The target is the DNA/RNA-binding protein Alba from Thermoprotei.

Target sequence: MSMEESRITIGNKPILDYIVSIAILFNQGVKRIVIRGKGDNISKAVAVYNAIKERMGDAVKLSDVRIGSENRKGKLTSFIEIVIERIM

Starting antibody Fv, numbered sequentially along each chain: VH: QVQLVQSGAEVKKPGASVKVSCKASGYTFTSYSMHWVRQAPGQGLEWMGEIFLKSGRTNYNEKFKSRVTMTRDTSTSTVYMELSSLRSEDTAVYYCARLLNLFYFDLWGQGTTVTVSS VL: DIQMTQSPSSLSASVGDRVTITCRASQGYDFALAWYQQKPGKAPKLLIYSAKNLQTGVPSRFSGSGSGTDFTFTISSLQPEDIATYYCQQWWNTTFTFGQGTKLEIK

Predicted complex (target, then binder):
């Protein structure tokens, strides 16, 4: 795992599990986390970010938001990537 | 200066309600959740619940869920905790506390003594 | 709900002594384990976060260690101003739980 950046891909787990995963990464010294959601999980990725921001406030910065589509084996799927950075 | 200042002591009879206020200053009010923790005389700390100040959403300890209501007024940077159907065992000091980094209470109000007696 | 057990419930020690308090949590995370000091008549004060990290402005005689279910809080050389009750705190399943407290007295 890179101490500079890590990725969390949103799936079927409860939002709380993703919050815990983010906390673990920050406590291990990871500086930047990419929260990735595809298709039906786009809104959930936003909800995970909102929950983190509500709890961490100024200790976390929204540094980038990427939106687009990817073609995987002939299937076009929309995605979001929400990039957050630990400030303190 | 960063601080939480709570309303004054309250004396109530069983069956009444109490509403305690907590005014935040010196930081961005809506960037943090606010929590309430109580302490009965000679006893330990007991977490009552939280309010997320931007959304107004709440998360209560099951023990208090039927009797507690937390609200906020973003225009005055003030959080309120109301506890209804008071009993003598609700006699306690009630603290508001700010949550930092998901898990730690780094800033506490001075406490509000609530006494429930007949 | 989780169960938090602190040991001992109270203790007396002399200035300069090494003091150790333990906290056992039935559930929770190392990164959510915190220690608080509460002096008589005052609100609690955060000393240690993430089990082992000193909060800003906290003297270096205070330390924390442990992992999993068992955590330790240590004062390396007890000072008169350390008279207080000490609490551990854990987070699990959206709720916060405090240990029952350890009352520290200086003889």

All structures and binding effects here are predicted rather than measured, and may be mistaken.

## Heavy R57Y

Heavy R57Y on the binder: predicted binding is down against the running best, here the starting design. Heavy Arg57, in CDR-H2, forms a salt bridge with Glu54 on a target helix. Tyrosine has no positive charge to offer that carboxylate, which may explain the loss, though the variant cannot be placed reliably on the target. Arginine stays.

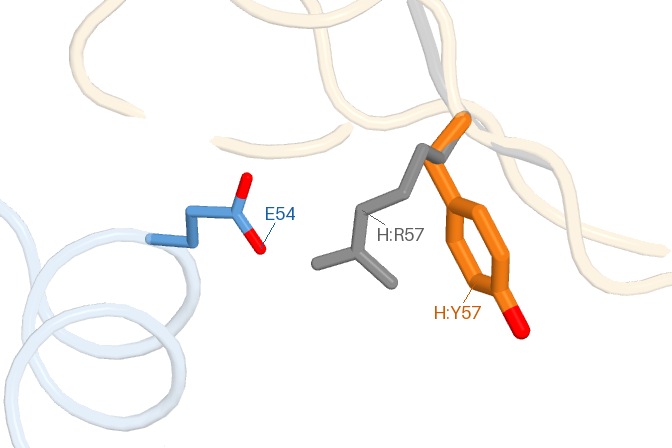
Heavy R57Y laid onto the earlier design's pose, with the old side chain in gray, the new one in orange and target Glu54 in blue. Throughout, dashed lines are the polar contacts of just the one model drawn; the text follows the consensus of the predictions, so the two can differ.

## Heavy Y32I

The heavy Y32I variant is classed as affinity-reducing in the prediction. Heavy Tyr32, in CDR-H1, has no consistent contact with the target, and with isoleucine the binding geometry is uncertain. Contacts do not explain this result; perhaps the ring supports the antibody's own loops. Tyrosine is retained.

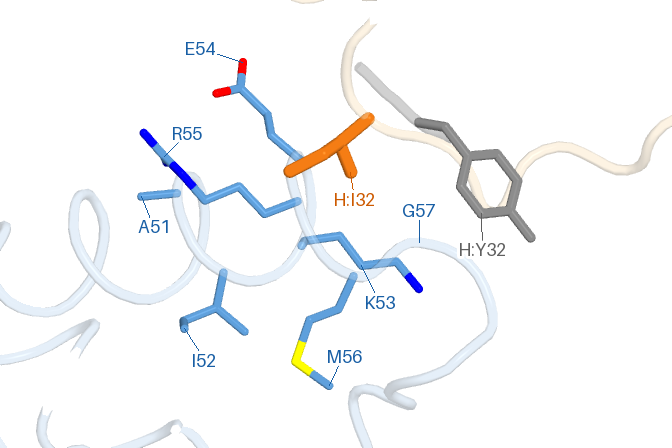
Heavy Y32I laid onto the earlier design's pose, with target residues Ala51 through Gly57.

## Light F31H

Under the light F31H variant, interaction with the target is expected to be favoured. Light Phe31, in CDR-L1, lies against target Ile24 and Asn27, while the smaller, more polar histidine keeps only Ile24. Elsewhere, hydrogen bonds appear from heavy Asn101 to target Asn27 and from light Tyr29 to target Asp17, and heavy Phe103 reaches target Val20. Histidine may let the surrounding loops settle more closely. This becomes the running best.

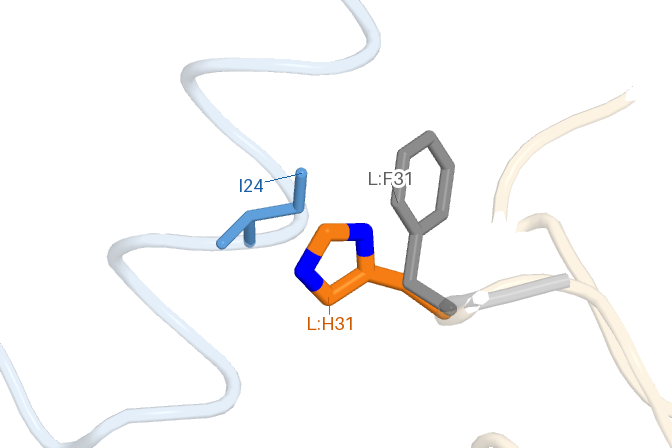
Light F31H beside target Ile24, with the old binder laid onto the new pose.

## Light Y29R

With light Y29R, predicted binding suffers. Light Tyr29, in CDR-L1, hydrogen bonds to target Asp17 and rests against target Val20. Arginine could in principle pair with the aspartate, but no dependable bound arrangement emerges. A ring with a polar tip seems better suited to this mixed patch than a flexible cation, and the change is dropped.

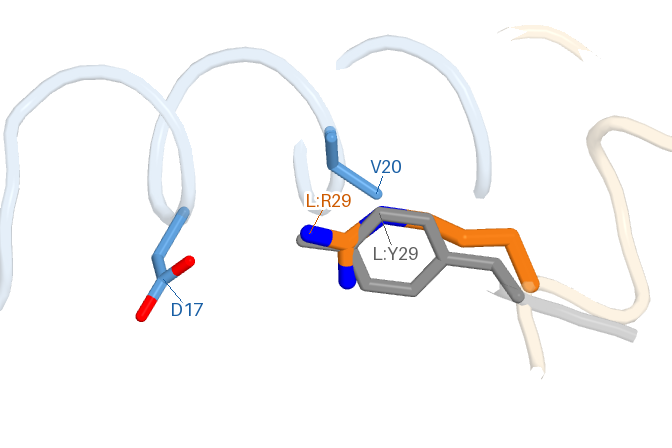
Light Y29R with target Asp17 and Val20.

## Heavy K54Y

For the heavy K54Y variant, computed binding is stronger than that of the running best. Heavy Lys54, in CDR-H2, makes a salt bridge with target Asp58. Tyrosine instead lies across target Lys53, Gly57 and Asp58, where a helix runs into a loop. A close approach of like charges, heavy Arg57 and target Arg55, also disappears. Broader surface contact and less repulsion plausibly outweigh the lost ion pair. The change is carried forward.

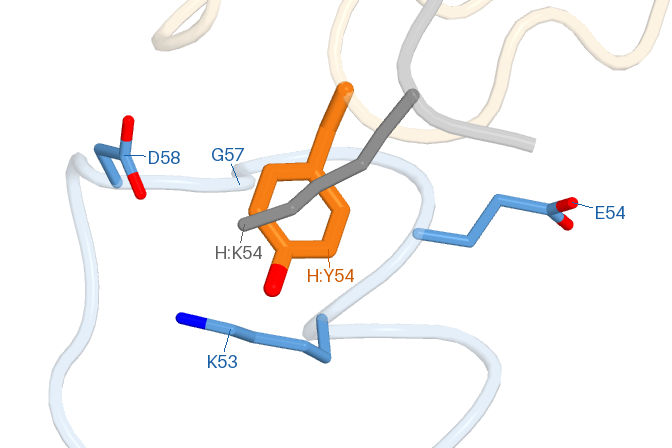
Heavy K54Y with target Lys53, Glu54, Gly57 and Asp58.

## Light Y29I

Note that light Y29I weakens predicted affinity for the target. Isoleucine reproduces neither the tyrosine's hydrogen bond to target Asp17 nor its contact with Val20, presumably because it is shorter and lacks a hydroxyl. Light Tyr49 now meets target Asn27 and light Trp92 meets target Val20, but heavy Leu102, light His31 and light Trp91 lose target Ile19, Ile24 and Leu16, respectively. The running best stands.

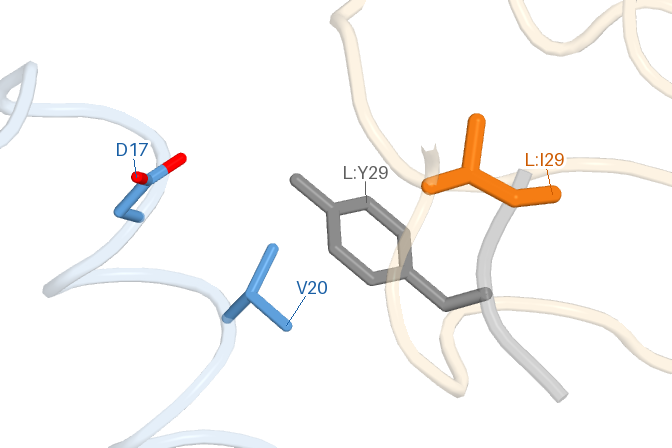
Light Y29I with target Asp17 and Val20.

## Heavy F103R

Heavy F103R on the binder: modelled binding is sharply down against the running best. Heavy Phe103, in CDR-H3, covers target Ala23 and Ile24, a nonpolar stretch of helix. The arginine variant has no trustworthy placement. Burying a charge there would probably strip away its water without supplying a partner, and phenylalanine stays.

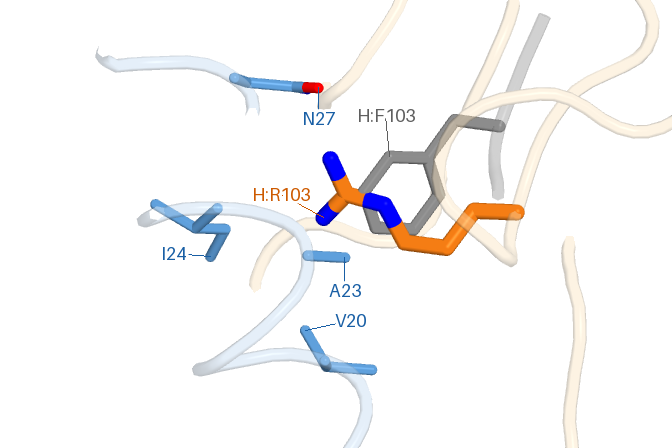
Heavy F103R with target Val20, Ala23, Ile24 and Asn27.

## Light Y29L

The light Y29L variant is classed as strongly affinity-reducing in the prediction. Leucine gives up the tyrosine's hold on target Asp17 and Val20 and finds no lasting contact. Heavy Glu50 gains a salt bridge to target Arg55, and light Trp92 touches target Asp17, but heavy Tyr54, heavy Asn101 and light Trp91 lose their packing against target Asp58, Asn27 and Leu16, respectively. As with isoleucine, hydrophobicity alone seems insufficient, and tyrosine is kept.

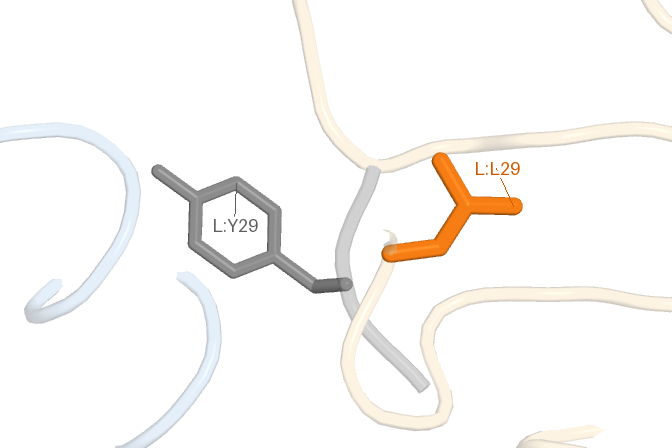
Light Y29L, with the old binder laid onto the new pose and no target residue near enough to draw.

## Heavy S55R

Under the heavy S55R variant, interaction with the target is predicted to be favoured. Heavy Ser55, in CDR-H2, touches target Glu54 and hydrogen bonds to it. Arginine keeps the contact but loses the hydrogen bond, so the contacts alone do not explain the gain. General attraction to the glutamate may help, although no salt bridge is seen. This is the new running best.

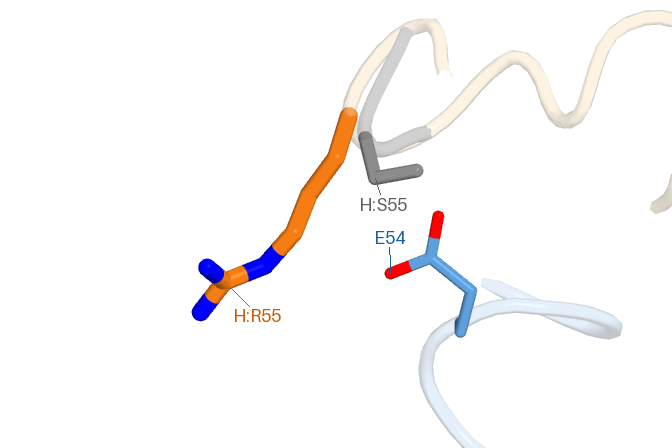
Heavy S55R with target Glu54.

## Heavy F52L + light K52S

With heavy F52L + light K52S, computed binding suffers. At heavy position 52, in CDR-H2, leucine meets target Glu54 and Arg55 as phenylalanine does. At light position 52, in CDR-L2, neither lysine nor serine engages the target consistently. A flat ring may support those long target side chains better, but the two changes are not tested separately, so neither can be blamed. Both are dropped.

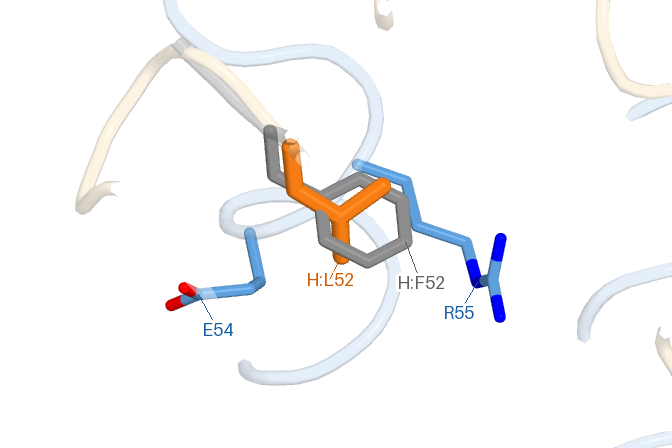
Heavy F52L with target Glu54 and Arg55.

## Heavy Y54Q

For the heavy Y54Q variant, predicted binding is far weaker than that of the running best. Heavy Tyr54 sits against target Lys53 and Gly57, whereas glutamine only grazes these and Asp58. Heavy Ser31 also loses its packing against target Ala59. Glycine leaves the backbone exposed, and a rigid ring probably covers such a surface better than flexible glutamine or the original lysine. Tyrosine remains.

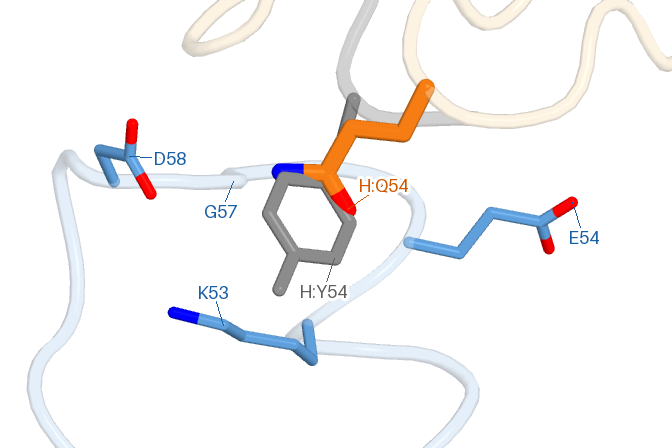
Heavy Y54Q with target Lys53, Glu54, Gly57 and Asp58.

## Heavy L102H

Note that heavy L102H greatly weakens modelled affinity for the target. Heavy Leu102, in CDR-H3, nestles among target Ile19, Val20 and Ala23. With histidine, the complex cannot be modelled with confidence. A polar ring is likely a poor match for these aliphatic side chains, and the change is discarded.

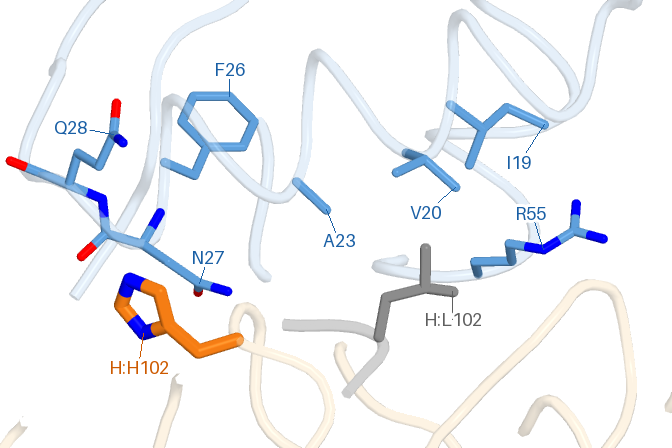
Heavy L102H laid onto the earlier design's pose, with target residues including Ile19, Val20 and Ala23.

## Heavy L102Y

Heavy L102Y on the binder: predicted binding is far below the running best. Tyrosine retains target Ile19 and Ala23 but exchanges Val20 for Arg55. That target arginine also gains a salt bridge with heavy Glu50 and contact with heavy Leu99, while light Thr94 loses target Leu16. Together with the histidine result, this suggests that the site prefers leucine's nonpolar shape to a ring bearing polar atoms. Leucine stays.

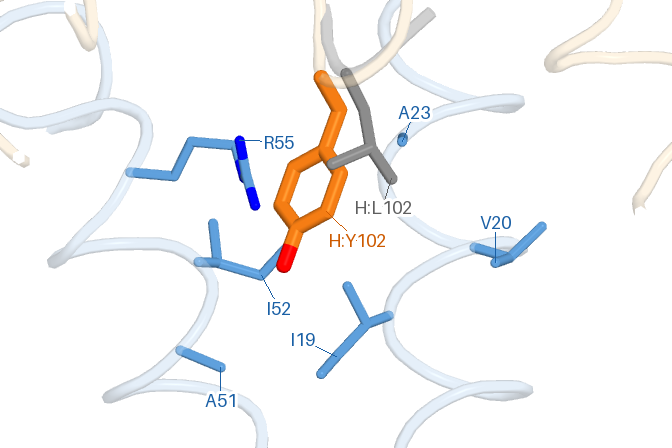
Heavy L102Y with target residues including Ile19, Val20, Ala23 and Arg55.

## Heavy S31E

The heavy S31E variant is predicted to be strongly affinity-reducing. Heavy Ser31, in CDR-H1, fits against target Ala59 and hydrogen bonds to its backbone. Glutamate touches target Asp58 and Ala59 without making that bond. The lost bond and a negative charge brought beside an aspartate probably both count against it. Serine is retained.

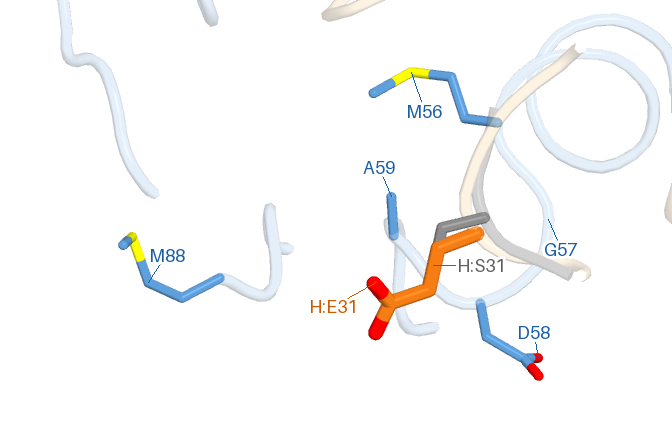
Heavy S31E with target Met56, Gly57, Asp58, Ala59 and Met88.

## Heavy L100E + light T94D

Under the heavy L100E + light T94D variant, interaction with the target is expected to be favoured. Heavy Leu100, in CDR-H3, only brushes Arg86 on a target strand, whereas glutamate forms a salt bridge with it. In CDR-L3, light Asp94 keeps the threonine's contact with target Leu16 and adds a salt bridge to target Arg55. Charge complementarity is the likely reason for the gain, though each change's share is unknown. Both enter the running best.

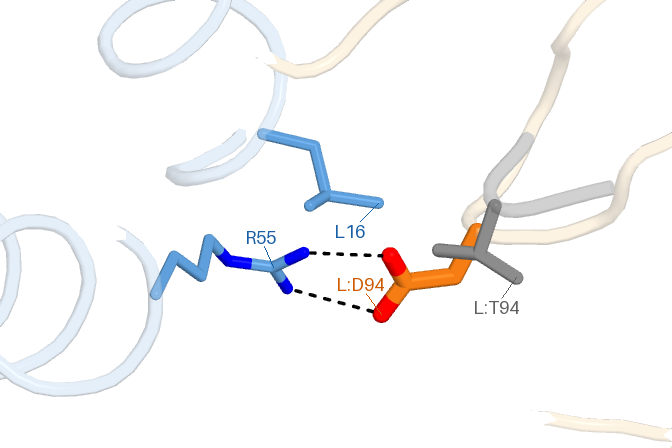
Light T94D with target Leu16 and Arg55.

## Light T95V

With light T95V, predicted binding is essentially unaffected. Neither threonine nor the similarly shaped valine holds a contact with the target from this CDR-L3 position, which may be why the swap is tolerated. Heavy Leu102 picks up target Arg55 without evident benefit. The change is not carried forward.

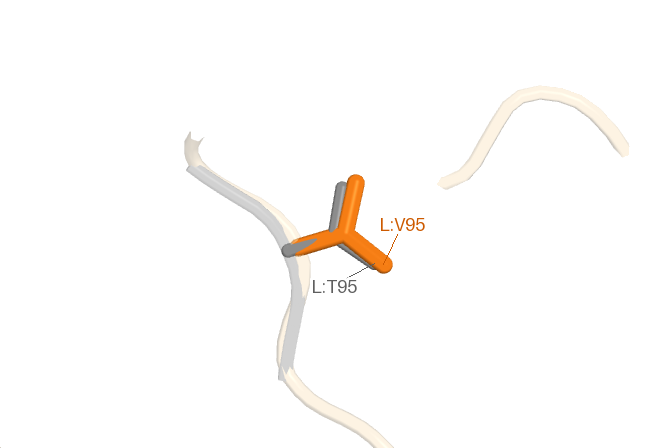
Light T95V, with no target residue near enough to draw.

## What the predictions favour

The best design overall combines heavy K54Y + S55R + L100E with light F31H + T94D, and its predicted binding is far better than that of the start.

Final sequence: VH: QVQLVQSGAEVKKPGASVKVSCKASGYTFTSYSMHWVRQAPGQGLEWMGEIFLYRGRTNYNEKFKSRVTMTRDTSTSTVYMELSSLRSEDTAVYYCARLENLFYFDLWGQGTTVTVSS VL: DIQMTQSPSSLSASVGDRVTITCRASQGYDHALAWYQQKPGKAPKLLIYSAKNLQTGVPSRFSGSGSGTDFTFTISSLQPEDIATYYCQQWWNDTFTFGQGTKLEIK

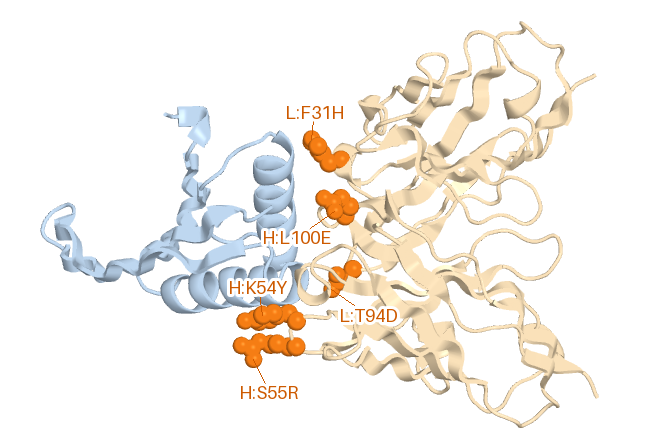
The final complex, with the target in pale blue, the binder in pale orange and the side chains that differ from the start as orange spheres.

The predictions favour nonpolar cover for the target helix bearing Leu16, Val20, Ala23 and Ile24, supplied by heavy Leu102, heavy Phe103 and light Trp91, the last untested. Alongside them, light position 29 does best with tyrosine, which reaches both target Val20 and Asp17, and light position 31 prefers histidine to phenylalanine.

From target Lys53 to Ala59, they favour an aromatic ring at heavy position 54 and a small hydrogen-bonding residue at heavy position 31. Heavy Phe52 also lies here, though its individual worth is unresolved.

Around these surfaces, they favour complementary charges. Heavy Arg57 pairs with target Glu54, while heavy Glu100 and light Asp94, tested only together, pair with target Arg86 and Arg55. Arginine is also preferred at heavy position 55, although it shows no steady contact in the final complex.

The predictions disfavour charged or polar replacements at heavy positions 102 and 103, aliphatic residues or arginine at light position 29, losing the ring at heavy position 54, trading heavy Arg57 for tyrosine, and an acid at heavy position 31, beside target Asp58.